# Fitting a nanobody to a HigA antidote protein

The surface this nanobody covers is a largely hydrophobic patch of helices, rich in leucine and phenylalanine and bordered by loops. It belongs to an addiction module antidote protein of the HigA family, from Alphaproteobacteria.

Target sequence: MEAHGLSVTDAASHLGVTRQALTNLLTGKAGLSAEMAIRFEKVFGTRAQTLLKMQLSFELAQARANEDGIKVNPLAA

Starting nanobody: QLQLVESGGGLVQAGGSMRLSCAASRNIMFDTMGWHRQAPGKQRELVAKIFLDKTSYADSVKGRFTISRDNTKNTVYLQMNSLKVEDTAVYYCAAADMQGDFRYWGQGTQVTVSS

Here is the predicted structure of the unmutated complex.
């Protein structure tokens, strides 16, 4: 089964966003917003919650990889 | 600028199982990822692909192979069960854009199924 033959321009039109906004998302320059997740759900059928969970998992894993650099002042016991 | 590195190939007896891994150099959440294979003297064929939560398989592997991903590791897997001698091939991980053209390829990993 072949993937859809949508250009970035055509996909952006279906999503109701600018080509640049979609490109920023696809290249990682922007994160997936809740509104964009709903747009993807309406166009592609993948549930918005699933998309946001996928992004959350990636972002948390990346942050934990550099966890030692996150400095805090813990609360007293 | 996407680099793909396959691993997990090798020699296995018919009826056995093997899992291939494909590590990506960036987040592949929005890419269509696929596994292709090429046996000696044959054309390369798509085995499985995944986009978001949607998967598809070649008829020759349905029920035996499973494609999956782990977004925390930017990794795609191909679980191969009930392997047959005809599954012997070099397996390639590939990525396509939304147009469906596979443009990024790994260097391949050999899977050899002995009888």
């Amino acid at each position: 089964m072949e993937a859809h033959g949508l250009s970035v321009t055509d996909a952006a039109s279906h999503l109701g966003v600018t080509r640049q906004a979609l490109t920023n998302l696809l290249t990682g320059k922007a994160g997936l917003s809740a509104e964009m997740a709903i747009r993807f759900e309406k166009v592609f059928g993948t549930r918005a919650q699933t998309l946001l969970k996928m992004q959350l998992s990636f972002e948390l894993a990346q942050a934990r990889a550099n966890e030692d650099g996150i400095k805090v002042n813990p609360l007293a016991a | 600028q996407l680099q793909l590195v396959e691993s997990g190939g090798g020699l296995v007896q018919a009826g056995g199982s093997m899992r291939l891994s494909c590590a990506a150099s960036r987040n592949i959440m929005f890419d269509t990822m696929g596994w292709h294979r090429q046996a000696p003297g044959k054309q390369r064929e798509l085995v499985a692909k995944i986009f978001l939560d949607k998967t598809s398989y070649a008829d020759s592997v349905k029920g035996r192979f499973t494609i999956s991903r782990d977004n925390t590791k930017n990794t795609v897997y191909l679980q191969m069960n009930s392997l047959k001698v005809e599954d012997t091939a070099v397996y390639y991980c590939a990525a396509a854009d939304m147009q469906g053209d596979f443009r990024y390829w790994g260097q391949g990993t050999q899977v050899t199924v002995s009888s």

At the start, the binder's CDR1 loop lays Asn27, Met29 and Phe30 across the patch, while Leu52 and Asp53 of CDR2 meet the target around its Thr46. Each design below mutates the best one so far, called the template, and is compared with it. All structures, and all gains or losses in binding, are computed predictions that no experiment has checked.

1. Leucine goes in place of the binder's Arg103, a CDR3 residue with no lasting contact with the target. The design ranks about the same, and the template stays. Leucine finds no partner either, which probably explains why losing the charge matters so little.

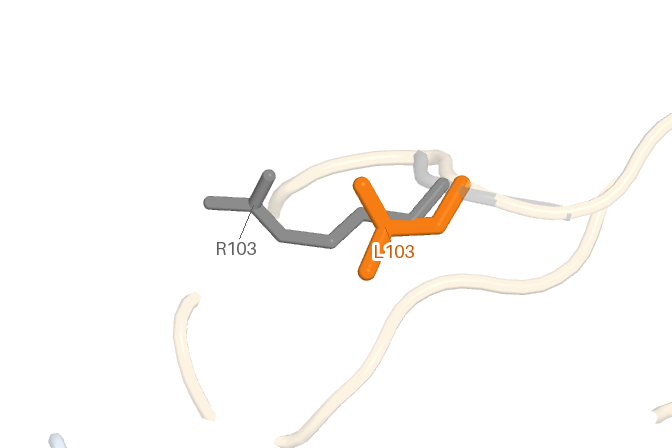
Leucine (orange) in place of Arg103 (gray), with no target residue (blue in other close-ups) near enough to draw. Here and below, any dashes link polar atoms that lie close in one sampled model; the text counts only contacts that most of the models share.

2. The binder's Asp53 rests against target Thr46 and hydrogen bonds to it. With leucine in place of Asp53, the design ranks worse. The model cannot place the binder reliably, but a leucine side chain cannot hydrogen bond, which is a plausible cause.

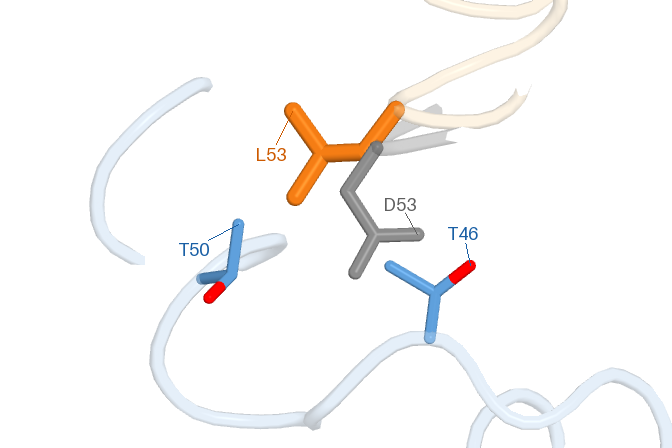
Leucine in place of Asp53, with target Thr46 and Thr50.

3. Two mutations come together: methionine in place of Phe30, which nestles among target Leu25, Leu26, Leu32 and Phe40, and lysine in place of Leu52, which touches target Thr46 and Leu51. The pair underperforms in silico. No dependable binding geometry emerges. Either removing a ring from a hydrophobic pocket or bringing a charge to a greasy surface could be responsible.

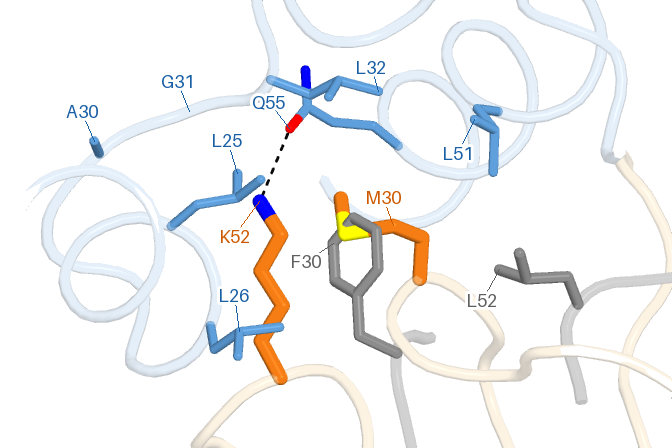
Methionine in place of Phe30 and lysine in place of Leu52, with target Leu25, Leu26, Leu32 and Leu51.

4. Tyrosine in place of Leu52 alone changes the side chain lying on target Thr46 and Leu51. This design is expected to be a weaker binder. Its position on the target is uncertain, so poor fit of the larger ring is only a guess.

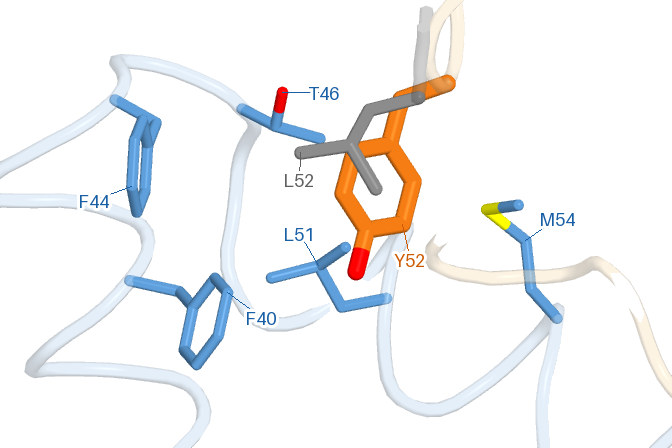
Tyrosine in place of Leu52, laid onto the template's pose near target Phe44, Thr46 and Leu51.

5. In CDR3, leucine goes in place of Gln99, which has no regular partner on the target. The design ranks better and becomes the template. Leu99 lies against target Leu6 and Phe44, and the binder's Met98 now reaches target Phe40. A nonpolar side chain seems to draw this loop onto the hydrophobic surface.

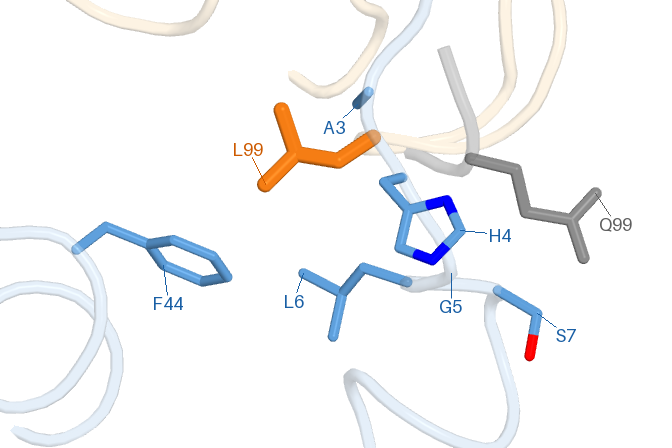
Leucine in place of Gln99, with target Gly5, Leu6 and Phe44.

6. The binder's Leu52 now touches target Phe44 as well as Thr46 and Leu51. Histidine in place of Leu52 is predicted to destabilize the complex. The binder shifts, and histidine meets target Met54 instead. Binder Met29 and Phe30 change partners too, with Phe30 leaving target Leu25. The polar ring may be a poor match for leucine's niche.

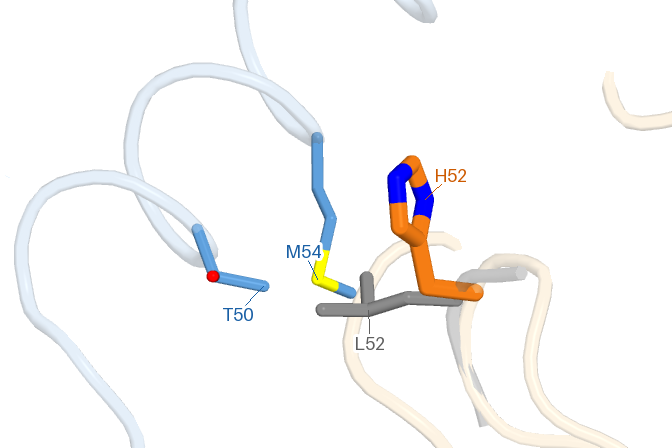
Histidine in place of Leu52, with the old binder laid onto the new pose near target Thr50 and Met54.

7. Glutamate in place of Asp97 lengthens a CDR3 side chain that makes no consistent contact. The result ranks higher and is the new template. Glu97 reaches target Val8, binder Met98 adds target Ala11 and Leu22, and binder Phe30 regains target Leu32. Since the charge is unchanged, the extra reach probably helps the loop settle.

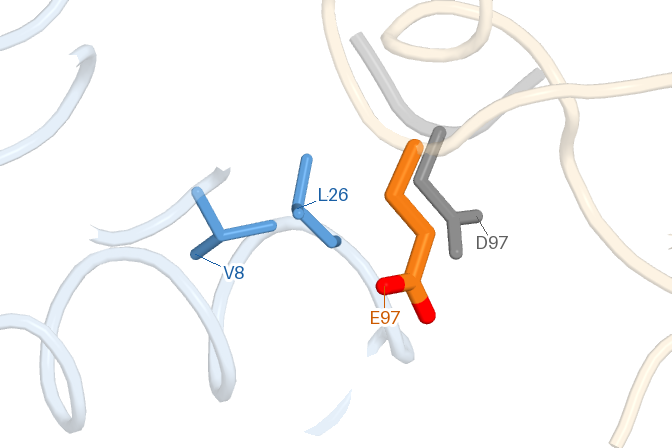
Glutamate in place of Asp97, with target Val8 and Leu26.

8. Tyrosine in place of Phe102 adds a hydroxyl to a CDR3 ring with no sustained target contact. The ranking is essentially unchanged, and the template keeps phenylalanine. Tyrosine also stays free of the target, apparently leaving its hydroxyl little to do.

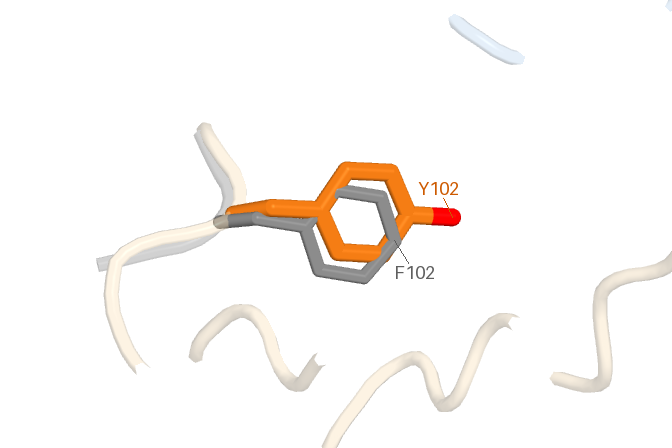
Tyrosine in place of Phe102, with no target residue near enough to draw.

9. This design has tryptophan in place of Phe30, in the pocket of target Leu25, Leu26, Leu32 and Phe40, and proline in place of Leu52, beside target Phe44, Thr46 and Leu51. It ranks far lower. Tryptophan keeps the pocket and adds target Leu51, proline trades target Phe44 for Met54, and binder Asp53 and Met98 lose some packing. Tryptophan's bulk or proline's rigid backbone could each be to blame.

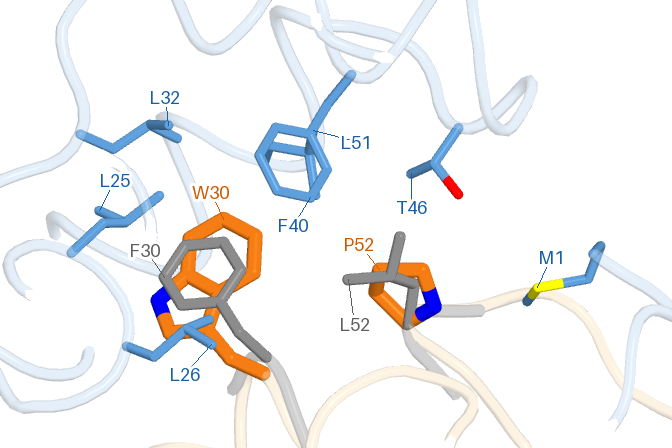
Tryptophan in place of Phe30 and proline in place of Leu52, with target Leu25, Leu32, Phe40, Thr46 and Leu51.

10. Proline goes in place of Asp53, the binder's hydrogen-bonding partner for target Thr46. The design underperforms in silico. Proline still touches the threonine, but the hydrogen bond is gone. Together with design 2, this suggests that nonpolar contact is not enough here.

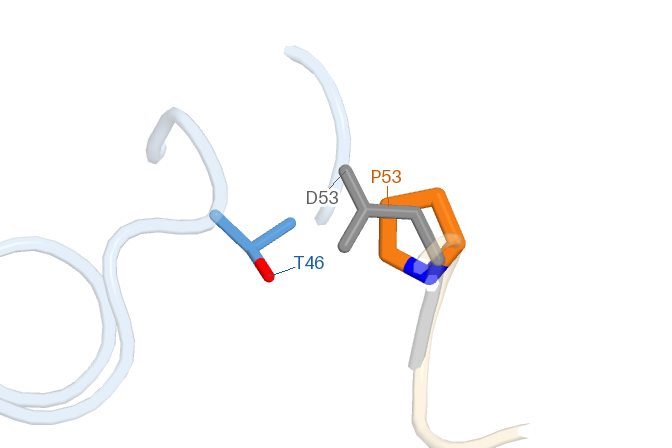
Proline in place of Asp53, with target Thr46.

11. Threonine in place of Leu52, which contacts target Phe44, Thr46 and Leu51, accompanies tyrosine in place of Leu99, which touches target Leu6 and Phe44 and shares a backbone hydrogen bond with that Leu6. A much weaker binder is expected. Tyrosine preserves the old contacts. Threonine loses target Phe44 and hydrogen bonds to target Thr46, while binder Asp53 lets go of it. That hints at trouble in CDR2, though neither mutation is tested alone.

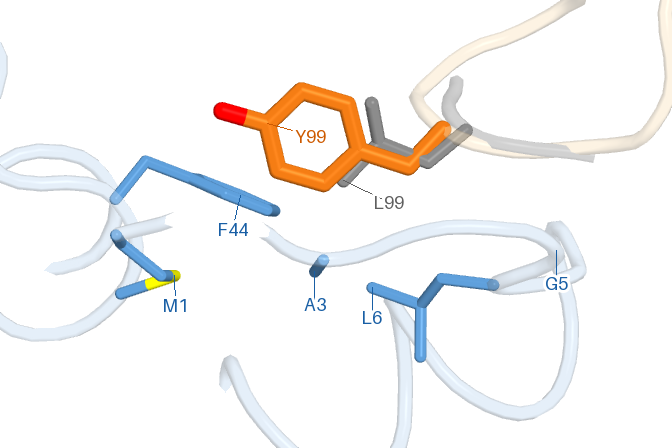
Tyrosine in place of Leu99, with target Gly5, Leu6 and Phe44.

12. Aspartate goes in place of Gly100, whose backbone hydrogen bonds to target Leu6, and tyrosine in place of the unengaged Phe102. The design outperforms the template in silico, and both mutations carry forward. Asp100 keeps the backbone bond, leans on target Leu6 and adds a backbone hydrogen bond to target His4. Tyr102 also meets that histidine, and binder Leu99 pairs with the backbone of target Gly5, although binder Met98 loses target Ala11. Tyrosine alone makes no difference in design 8, so the gain likely needs aspartate, by itself or with tyrosine.

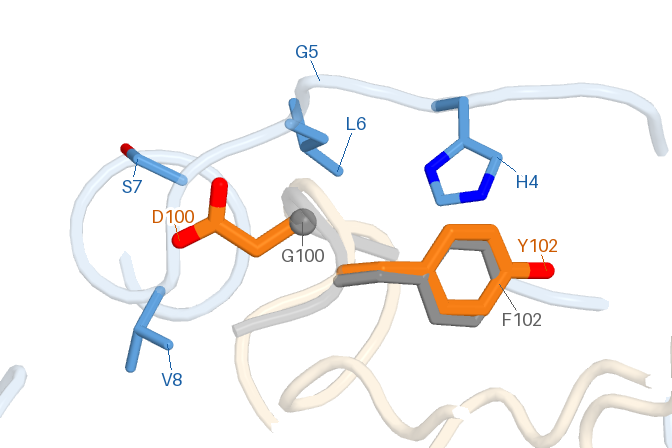
Aspartate in place of Gly100 and tyrosine in place of Phe102, with target His4, Gly5 and Leu6.

13. Next come aspartate in place of Glu97, which now only grazes target Val8 and Leu26, and histidine in place of Tyr102, which lies on target His4. The design ranks far worse. Neither new residue holds a contact, and the binder shifts, its Phe30 leaving target Leu32 and its Met98 leaving target Leu22. This fits the preference for glutamate in design 7, but histidine may contribute too.

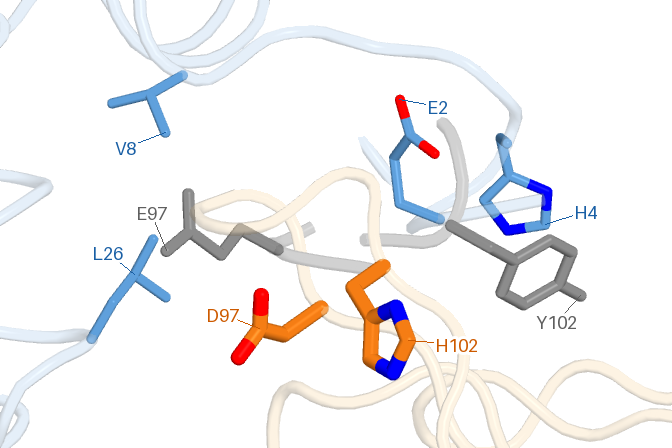
Aspartate in place of Glu97 and histidine in place of Tyr102, with target His4, Val8 and Leu26.

14. Leucine goes in place of both Glu97, which brushes target Val8 and Leu26, and Asp100, which hydrogen bonds through its backbone to target His4 and Leu6. The pair is predicted to destabilize the complex greatly. Leu97 finds target Leu26 and Leu100 touches target Leu6 and Ser7, but position 100 loses its hydrogen bonds, and binder Leu99 loses its bond to target Leu6. Binder Phe30 and Met98 also shed contacts. Added hydrophobicity apparently cannot make up for disturbed backbone pairing.

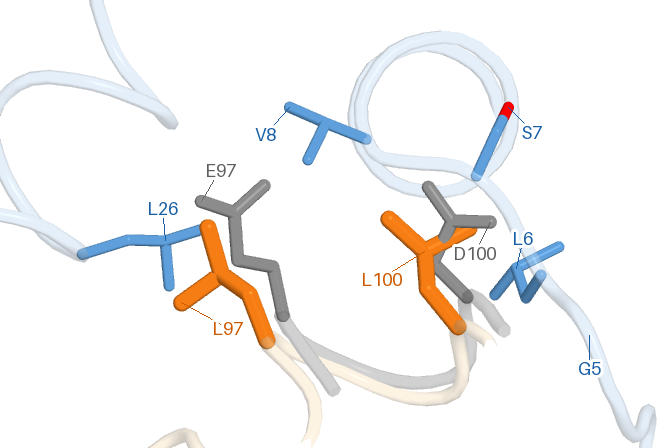
Leucine in place of both Glu97 and Asp100, with target Leu6, Ser7, Val8 and Leu26.

15. The binder's Met98 sits among target Leu22, Leu26, Phe40 and Phe44. With glutamine in place of Met98, the design ranks much lower. The modelled complex is too uncertain to give contacts, but a polar amide is probably costly to bury among such oily neighbours.

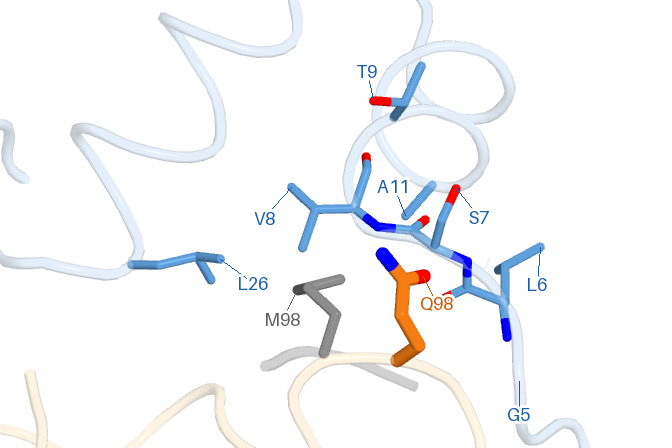
Glutamine in place of Met98, laid onto the template's pose near target Val8, Ala11 and Leu26.

16. Valine in place of Leu99 shortens a residue that touches target Leu6 and Phe44 and hydrogen bonds through its backbone to target His4, Gly5 and Leu6. This is expected to be a far weaker binder. Valine holds on to target Leu6 alone, and binder Asp100 loses its bond to target His4. Reaching target Phe44 may help align the loop's backbone.

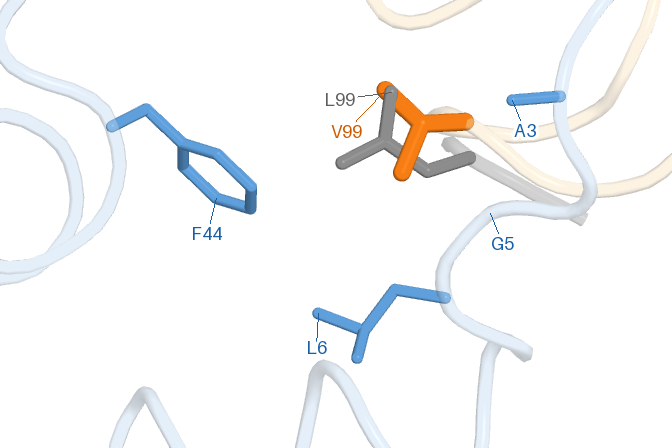
Valine in place of Leu99, with target Gly5, Leu6 and Phe44.

17. In CDR1, threonine goes in place of Arg26, which only skims target Leu26. The design underperforms badly in silico. It has no trustworthy placement on the target, and arginine's slight contact does not explain so large a drop.

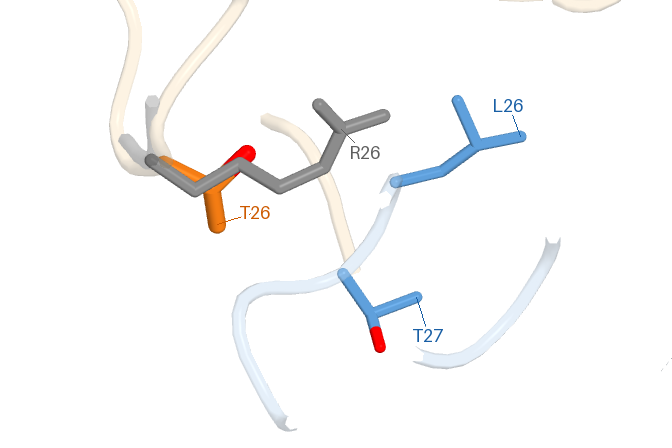
Threonine in place of Arg26, laid onto the template's pose near target Leu26 and Thr27.

18. Serine in place of Asn27 trims the CDR1 side chain resting on target Phe58. The design ranks far lower. Serine makes no steady contact, perhaps because it is too short to reach the ring.

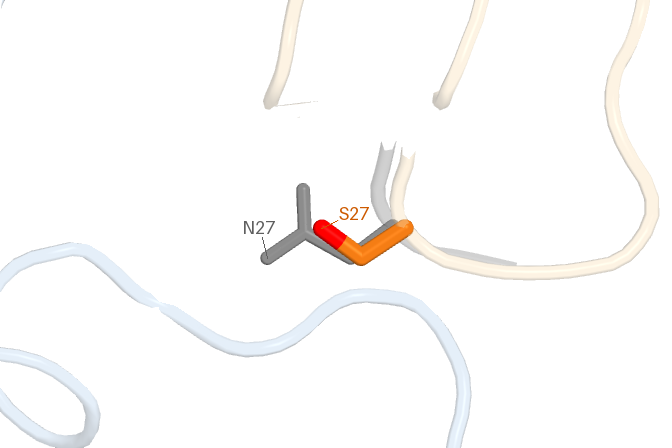
Serine in place of Asn27, with the old binder laid onto the new pose and no target residue near enough to draw.

The best overall is design 12, with glutamate in place of Asp97, leucine in place of Gln99, aspartate in place of Gly100 and tyrosine in place of Phe102, all in CDR3. It ranks far better than the start, and its interface is predicted with moderate confidence.

Final nanobody: QLQLVESGGGLVQAGGSMRLSCAASRNIMFDTMGWHRQAPGKQRELVAKIFLDKTSYADSVKGRFTISRDNTKNTVYLQMNSLKVEDTAVYYCAAAEMLDDYRYWGQGTQVTVSS

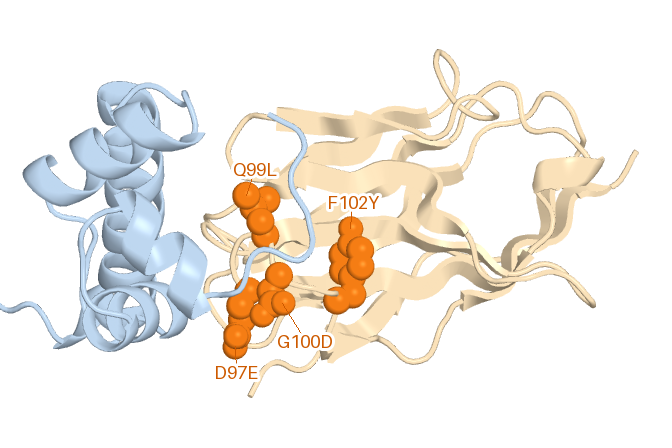
The final complex, with the target pale blue, the binder pale orange and the mutated side chains as orange spheres.

The predictions favor a binder that covers this target's hydrophobic patch with well-fitted nonpolar side chains. Binder Phe30 and Met98 sit around target Leu26 and Phe40, while binder Leu52 and Leu99 both reach target Phe44. Every design that replaces Leu52 ranks lower.

At the edges, the predictions favor hydrogen bonds: binder Asp53 to target Thr46, and the CDR3 backbone along target His4 to Leu6, best with Asp100 and Tyr102 together in the binder. They also prefer the longer glutamate at binder position 97, and keeping Arg26 and Asn27 in CDR1.

The binder mutations they argue against are a polar residue at 98, a shorter one at 99, a polar ring at 52, and a side chain at 53 that cannot hydrogen bond. Extra hydrophobicity appears to pay only where it meets nonpolar surface and leaves the hydrogen bonds intact.